Side-chain recognition between a minibinder and a Paraliobacillus methyltransferase

The target is methylated-DNA--[protein]-cysteine S-methyltransferase from Paraliobacillus: MEKLLYYDYLIKNDYTFLLVSSDKGLCYIGLFNTDKIFWNKWKNRYYPTYILKHDLTRVAAYKHELNAYLNGETTSLAIPLDLLGTNFQREVWHALQSIPYGETTSYSAVAEQINRPKAVRAVANAIAKNPLLIVVPCHRIISKTGNLTGFRSGLALKKWLLELESKKYTKSNEI

The starting design is a 78-residue minibinder: QKLFNLKGLSEKNKKDILELEKLMSGEKKNPPPLKEAEKRAERFYEQALKAGSKDPNFGEYNWAAFFYYAIVLARRKQ

This is the structural model for those sequences.
Amino acid sequence: MEKLLYYDYLIKNDYTFLLVSSDKGLCYIGLFNTDKIFWNKWKNRYYPTYILKHDLTRVAAYKHELNAYLNGETTSLAIPLDLLGTNFQREVWHALQSIPYGETTSYSAVAEQINRPKAVRAVANAIAKNPLLIVVPCHRIISKTGNLTGFRSGLALKKWLLELESKKYTKSNEI
Amino acid sequence: QKLFNLKGLSEKNKKDILELEKLMSGEKKNPPPLKEAEKRAERFYEQALKAGSKDPNFGEYNWAAFFYYAIVLARRKQ
């Protein structure tokens, strides 16, 4: 029996996110059109023999969590991940996951955090290859000069996510 | 931005994949009618299942099904 990856879309404002899950968890989030070549290469590299199945149920809980985040309704995401990459990439992506909602840091600070302070360019390359936008928060890394360059899915999305996070989470609920 | 290798595909599959490439690039603006897009997506999905991952055209079937389903979903929202 052939093995399946399950996908659905999440539309927010003018963005269409592709969400892909394996049996282990959410394994890919990207912009459907902007990232389509990256997506094709990623799938062919990590799941070459898996069939892509559109499925509304497998990703529904993840889609709900991501919608709550994109609506500014939560600051945290509890989504099981199937995070695929080299050991170095995963070290970098794990360091990104420690950056709190609403905070930013630099590429060099990430390099120092993983005990590889001379590897800033390699860290930037790993960040650019993040397969899981938002949940691995590559948008929270900015250059020391404040430059947003290097974001694979486009600077407009990065700016929007940073602006979303700079608004205080109101448990609109609290005030 | 070439997603497909047409070598070894039937003429029907080549035609539908070439049209898909033009739609994805924006070169062609008018997608097929919804019923036709659904039939193509399902045909390619079934071809991927039947061929299995050892078929040299497995990737083309799998990706064509994926992108034709994107067209179906976009048409249904209109």

The site combines target strands bearing Tyr7, Tyr9, Leu18, Ile51 and Leu52, a helical stretch bearing Lys36, Trp39, Asn40 and Lys43, and loop residues such as Phe32 and Thr49. The binder meets it mainly with helix 3, assisted by helix 2 and nearby loops. All structures and binding outcomes described here are computed predictions, not measurements. Each design is compared with the reference, the best design so far, which is initially the starting sequence.

The mutation W63H replaces Trp63 of binder helix 3, which lies against target Trp39, Asn40, Lys43 and Leu52 and hydrogen-bonds to Asn44. The design ranks far worse. No reliable binding geometry emerges, which suggests that this reference depends on the broad indole ring.

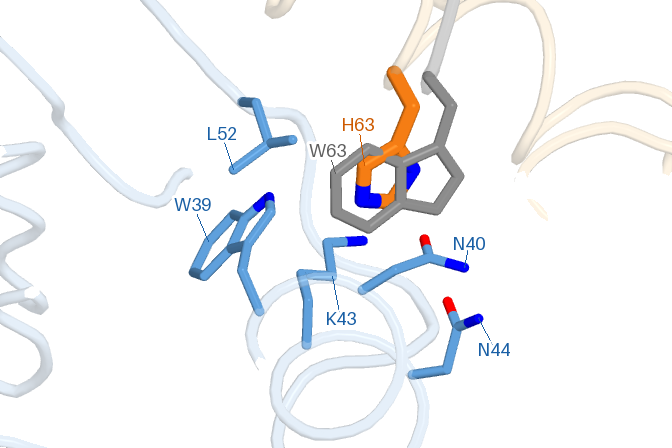
W63H is shown near target Trp39, Asn40, Lys43 and Asn44, with the old side chain gray, the new one orange and target residues blue. The close-ups each come from a single predicted structure, whose polar contacts are dashed; the text follows the consensus of the predictions, so the two can differ.

In a binder loop, S53R substitutes arginine for a serine that touches target Thr49. Predicted binding is much weaker, and the binder's placement becomes uncertain. A long, positively charged side chain may be hard to accommodate here.

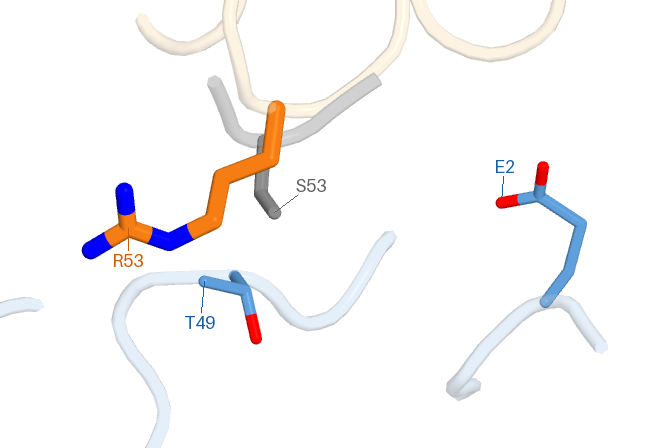
S53R is shown with target Glu2 and Thr49.

Binder Tyr45, in helix 2, rests on target Ile51. With Y45R the design ranks far worse, and its contacts cannot be assigned reliably. A flexible, charged chain is probably a poor substitute for a ring covering a hydrophobic strand residue.

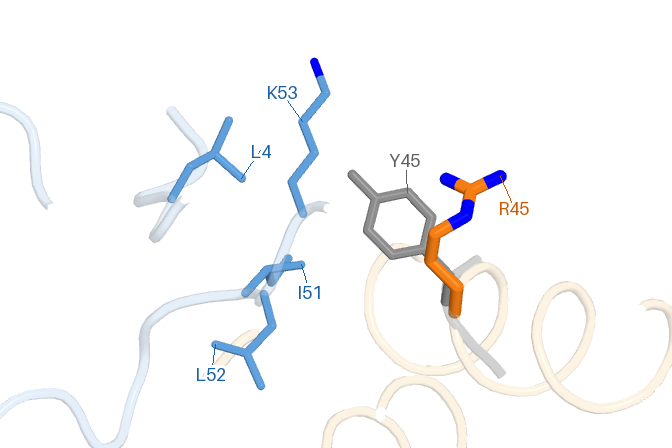
Y45R is shown with target Ile51, Leu52 and Lys53.

N62W alters binder Asn62 in helix 3, which touches target Ile51 and hydrogen-bonds to the backbone of Tyr50 and Leu52. This design is predicted to bind far more weakly and has no well-defined bound arrangement. The small amide can both donate and accept hydrogen bonds along a strand, a role the bulky indole probably cannot fill.

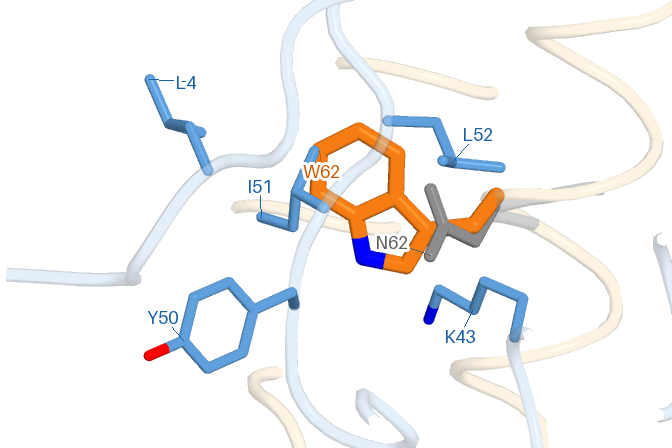
N62W is laid onto the reference pose beside target Tyr50, Ile51 and Leu52.

F58Y adds a hydroxyl to binder Phe58, a helix 3 residue in contact with target Thr49 and Ile51. The ranking is far worse. There is no trustworthy geometry to explain why, although burying a hydroxyl without a partner is one possible cost.

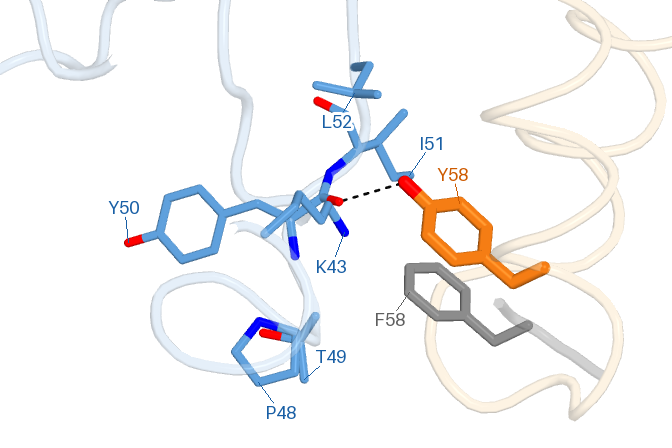
F58Y is shown with target Thr49, Tyr50 and Ile51.

Binder Phe66 projects from helix 3 among target Tyr7, Leu18, Phe32, Trp39 and Leu52. F66D puts aspartate there, and the design is predicted to bind much more weakly. The complex is left unresolved, plausibly because a carboxylate must shed water to enter this hydrophobic cluster and gains little in return.

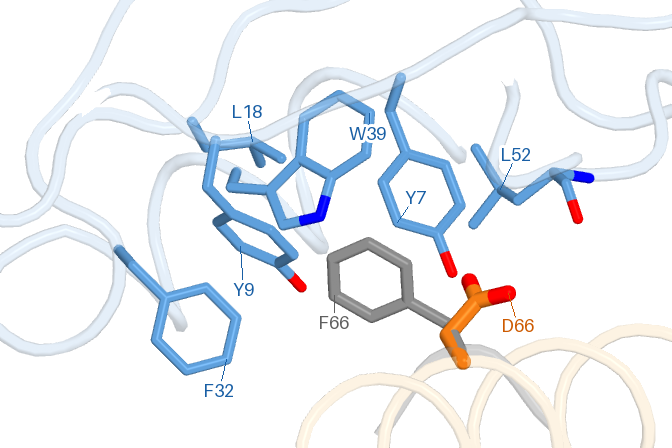
F66D is laid onto the reference pose among target Tyr7, Leu18, Phe32, Trp39 and Leu52.

L49W enlarges binder Leu49, which meets target Ile51 from helix 2. The design ranks worse. The tryptophan keeps that contact and also reaches target Glu2, so the contacts alone do not explain the decline.

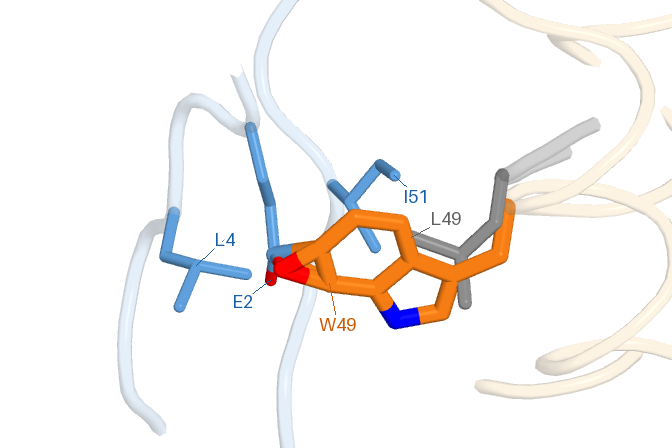
L49W is shown with target Glu2, Leu4 and Ile51.

W63E exchanges the binder tryptophan lying across target Trp39, Asn40, Lys43 and Leu52 for glutamate. Weaker binding is predicted, though the drop is smaller than with histidine. Glu63 hydrogen-bonds to target Trp39, and binder Met24 settles against target Lys36. These gains may partly offset the lost ring.

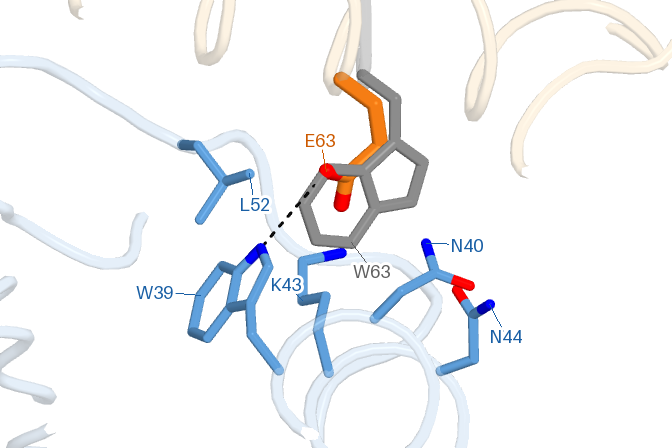
W63E is shown with target Trp39, Asn40, Lys43 and Leu52.

Y45W places a larger aromatic group where binder Tyr45 covers target Ile51. It ranks far below the reference and yields no dependable model of the complex. Aromatic character alone seems insufficient, and the size or shape of the ring may matter.

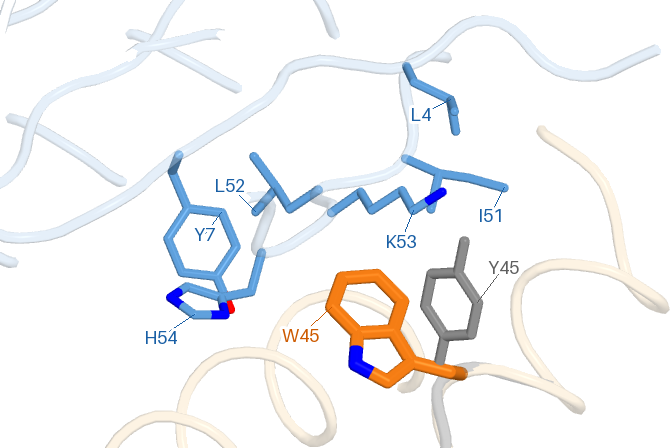
Y45W is laid onto the reference pose near target Ile51, Leu52 and Lys53.

N62L swaps the binder amide that bonds to the backbone of target Tyr50 and Leu52 for a nonpolar group of similar size. The design ranks far worse, with no clear docking position. Since leucine and tryptophan both fare badly, loss of the hydrogen bonds is a likelier cause than bulk alone.

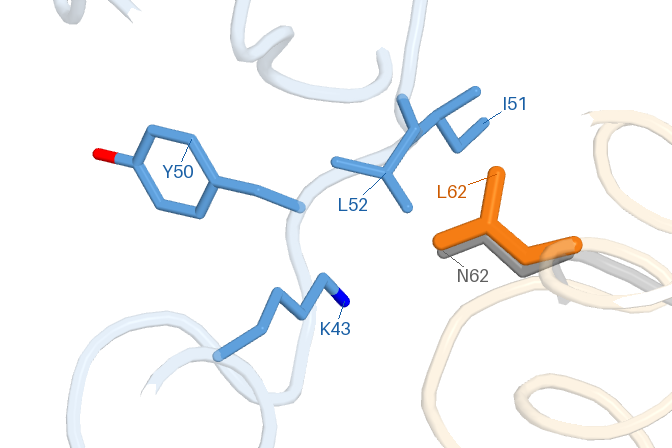
N62L is laid onto the reference pose beside target Tyr50, Ile51 and Leu52.

Farther along helix 3, L73A shortens binder Leu73, which touches target Tyr9 and His54. The design ranks better and becomes the reference. Ala73 retains only the Tyr9 contact, and binder Met24 loses a backbone hydrogen bond to target Lys36. These losses do not explain the gain, though a small residue that favors helices may help helix 3 seat itself.

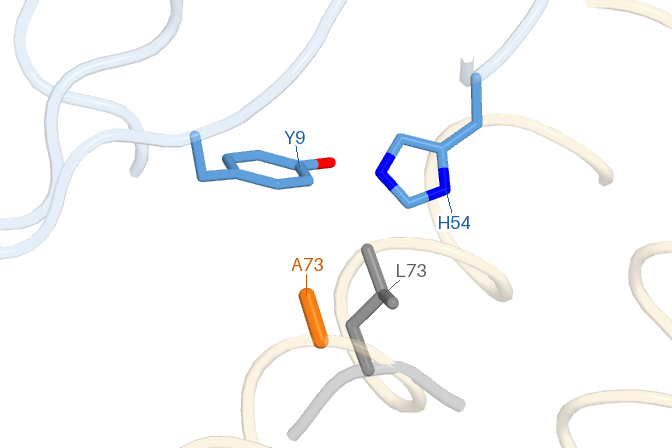
L73A is shown with target Tyr9 and His54.

With L73A in place, M24E changes binder Met24 in helix 1, which now only grazes target Lys36. The ranking is essentially unchanged, and the mutation is not kept. Glu24 does form a salt bridge with that lysine, but the attraction may merely repay the cost of taking both charges partly out of water.

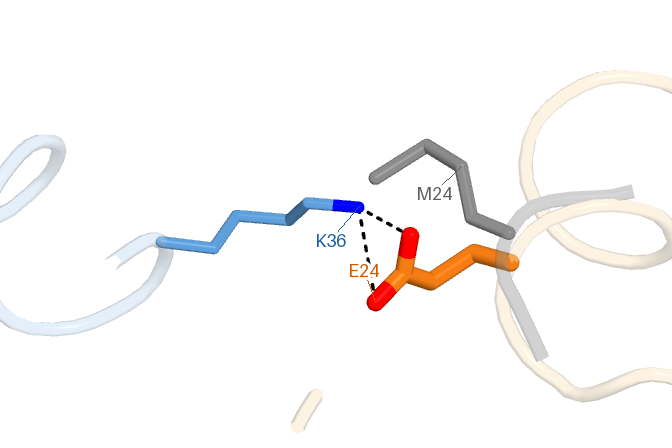
M24E is shown with target Lys36.

F66L puts leucine in place of the binder ring surrounded by target Tyr7, Leu18, Phe32, Trp39 and Leu52. The design is predicted to bind more tightly, and F66L joins L73A in the reference. Leu66 keeps these neighbors except Phe32, and gains both a contact and a backbone hydrogen bond with target Tyr9. Elsewhere, binder Met24 touches target Asn33 and forms a backbone hydrogen bond with it, and binder Tyr45 reaches target Leu52. Binder Trp63 parts from target Lys43, Asn44 and Leu52. Unlike aspartate, leucine preserves the hydrophobic character, and its smaller size may let the whole interface resettle.

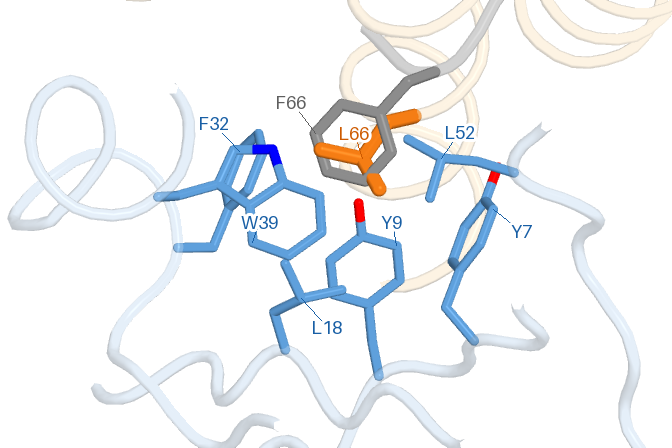
F66L is shown among target Tyr7, Tyr9, Leu18, Phe32, Trp39 and Leu52.

Y45L removes the ring of binder Tyr45, which now spans target Ile51, Leu52 and Lys53. The design ranks worse, so tyrosine stays. Leu45 only brushes Ile51 and Leu52, apparently lacking the reach to cover the strand, and a new contact between binder Trp63 and target Lys36 does not seem to compensate.

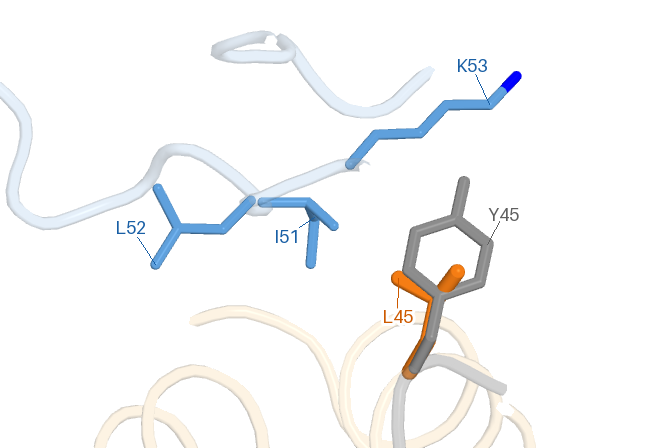
Y45L is shown with target Ile51, Leu52 and Lys53.

S53H introduces histidine at the binder loop position beside target Thr49. The design ranks about level with the reference, which keeps serine. His53 makes the same contact, so the earlier penalty for arginine probably reflects its length or charge more than a strict need for a tiny residue.

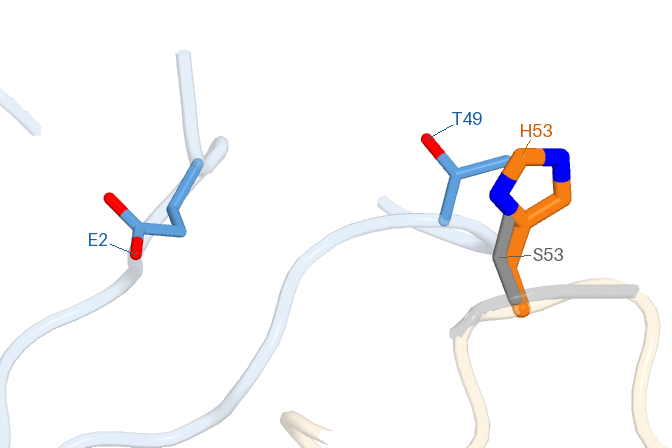
S53H is shown with target Glu2 and Thr49.

N62W is now made alongside L73A and F66L, where binder Asn62 still bonds to the backbone of target Tyr50 and Leu52 and leans on Leu52. Predicted binding is again far weaker, with no settled placement, and the reference stands. The need for the amide appears to persist in the adjusted interface.

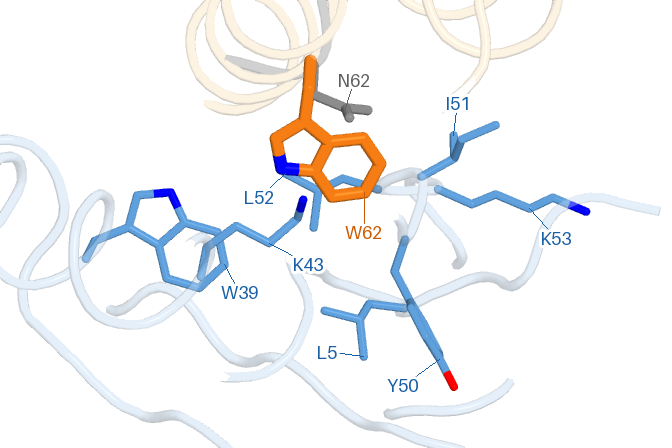
N62W is laid onto the reference pose near target Trp39, Lys43, Tyr50 and Leu52.

W63H is also made alongside L73A and F66L, where binder Trp63 has no consistent contact with the target. The design ranks better and becomes the reference. His63 lies against target Trp39 and hydrogen-bonds to it. Binder Ser53 gains hydrogen bonds to target Glu2, including a backbone interaction, and binder Asn62 regains contact with target Ile51. The mutation that was so costly in the starting design probably helps here because tryptophan has already lost its contacts, leaving little to sacrifice for a compact polar ring.

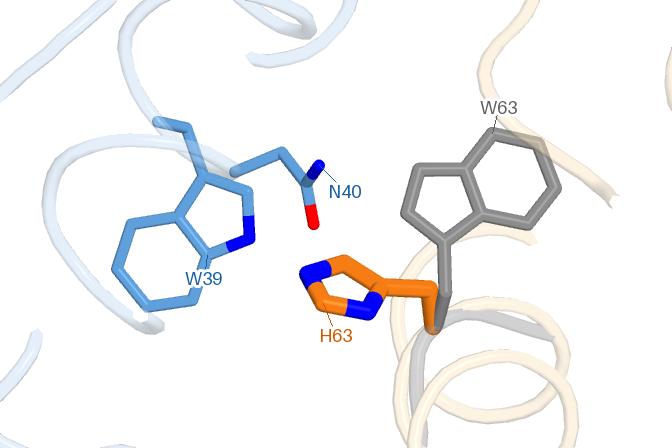
W63H is shown with target Trp39 and Asn40.

The best design overall carries W63H, F66L and L73A, ranks far better than the start, and has a confidently predicted interface: QKLFNLKGLSEKNKKDILELEKLMSGEKKNPPPLKEAEKRAERFYEQALKAGSKDPNFGEYNHAALFYYAIVAARRKQ

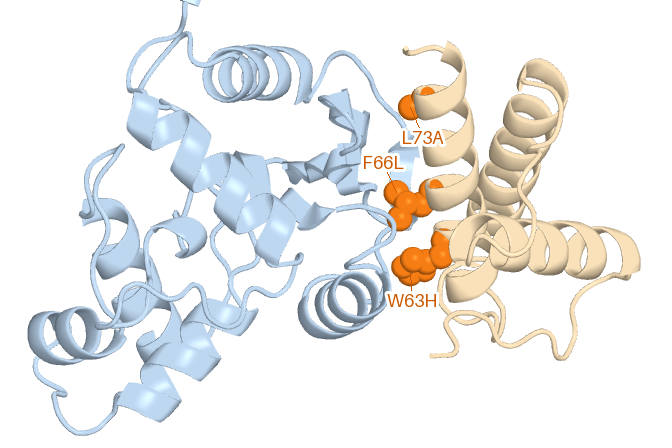
The final complex is shown with the target pale blue, the binder pale orange, and the side chains changed by W63H, F66L and L73A as orange spheres.

The predictions favor a binder that grips the target segment from Thr49 to Lys53 with both hydrogen bonds and nonpolar cover. Binder Asn62 supplies an amide for the target backbone, while binder Tyr45, Leu49 and Phe58 gather around target Ile51. Every replacement tried at these positions ranks worse, even the chemically conservative ones. The target's hydrophobic cluster calls for a nonpolar residue at binder position 66, with leucine preferred to phenylalanine when the favored alanine occupies position 73. In that setting histidine at position 63 suits target Trp39, whereas the starting combination of Phe66 and Leu73 favors tryptophan.

The predictions argue against aspartate at binder position 66, arginine at 45 or 53, extra bulk at 45, 49 or 58, and loss of the amide at 62. A salt bridge from position 24 to target Lys36 offers no evident advantage. On this surface, side chains that fit together appear to matter more than added contacts.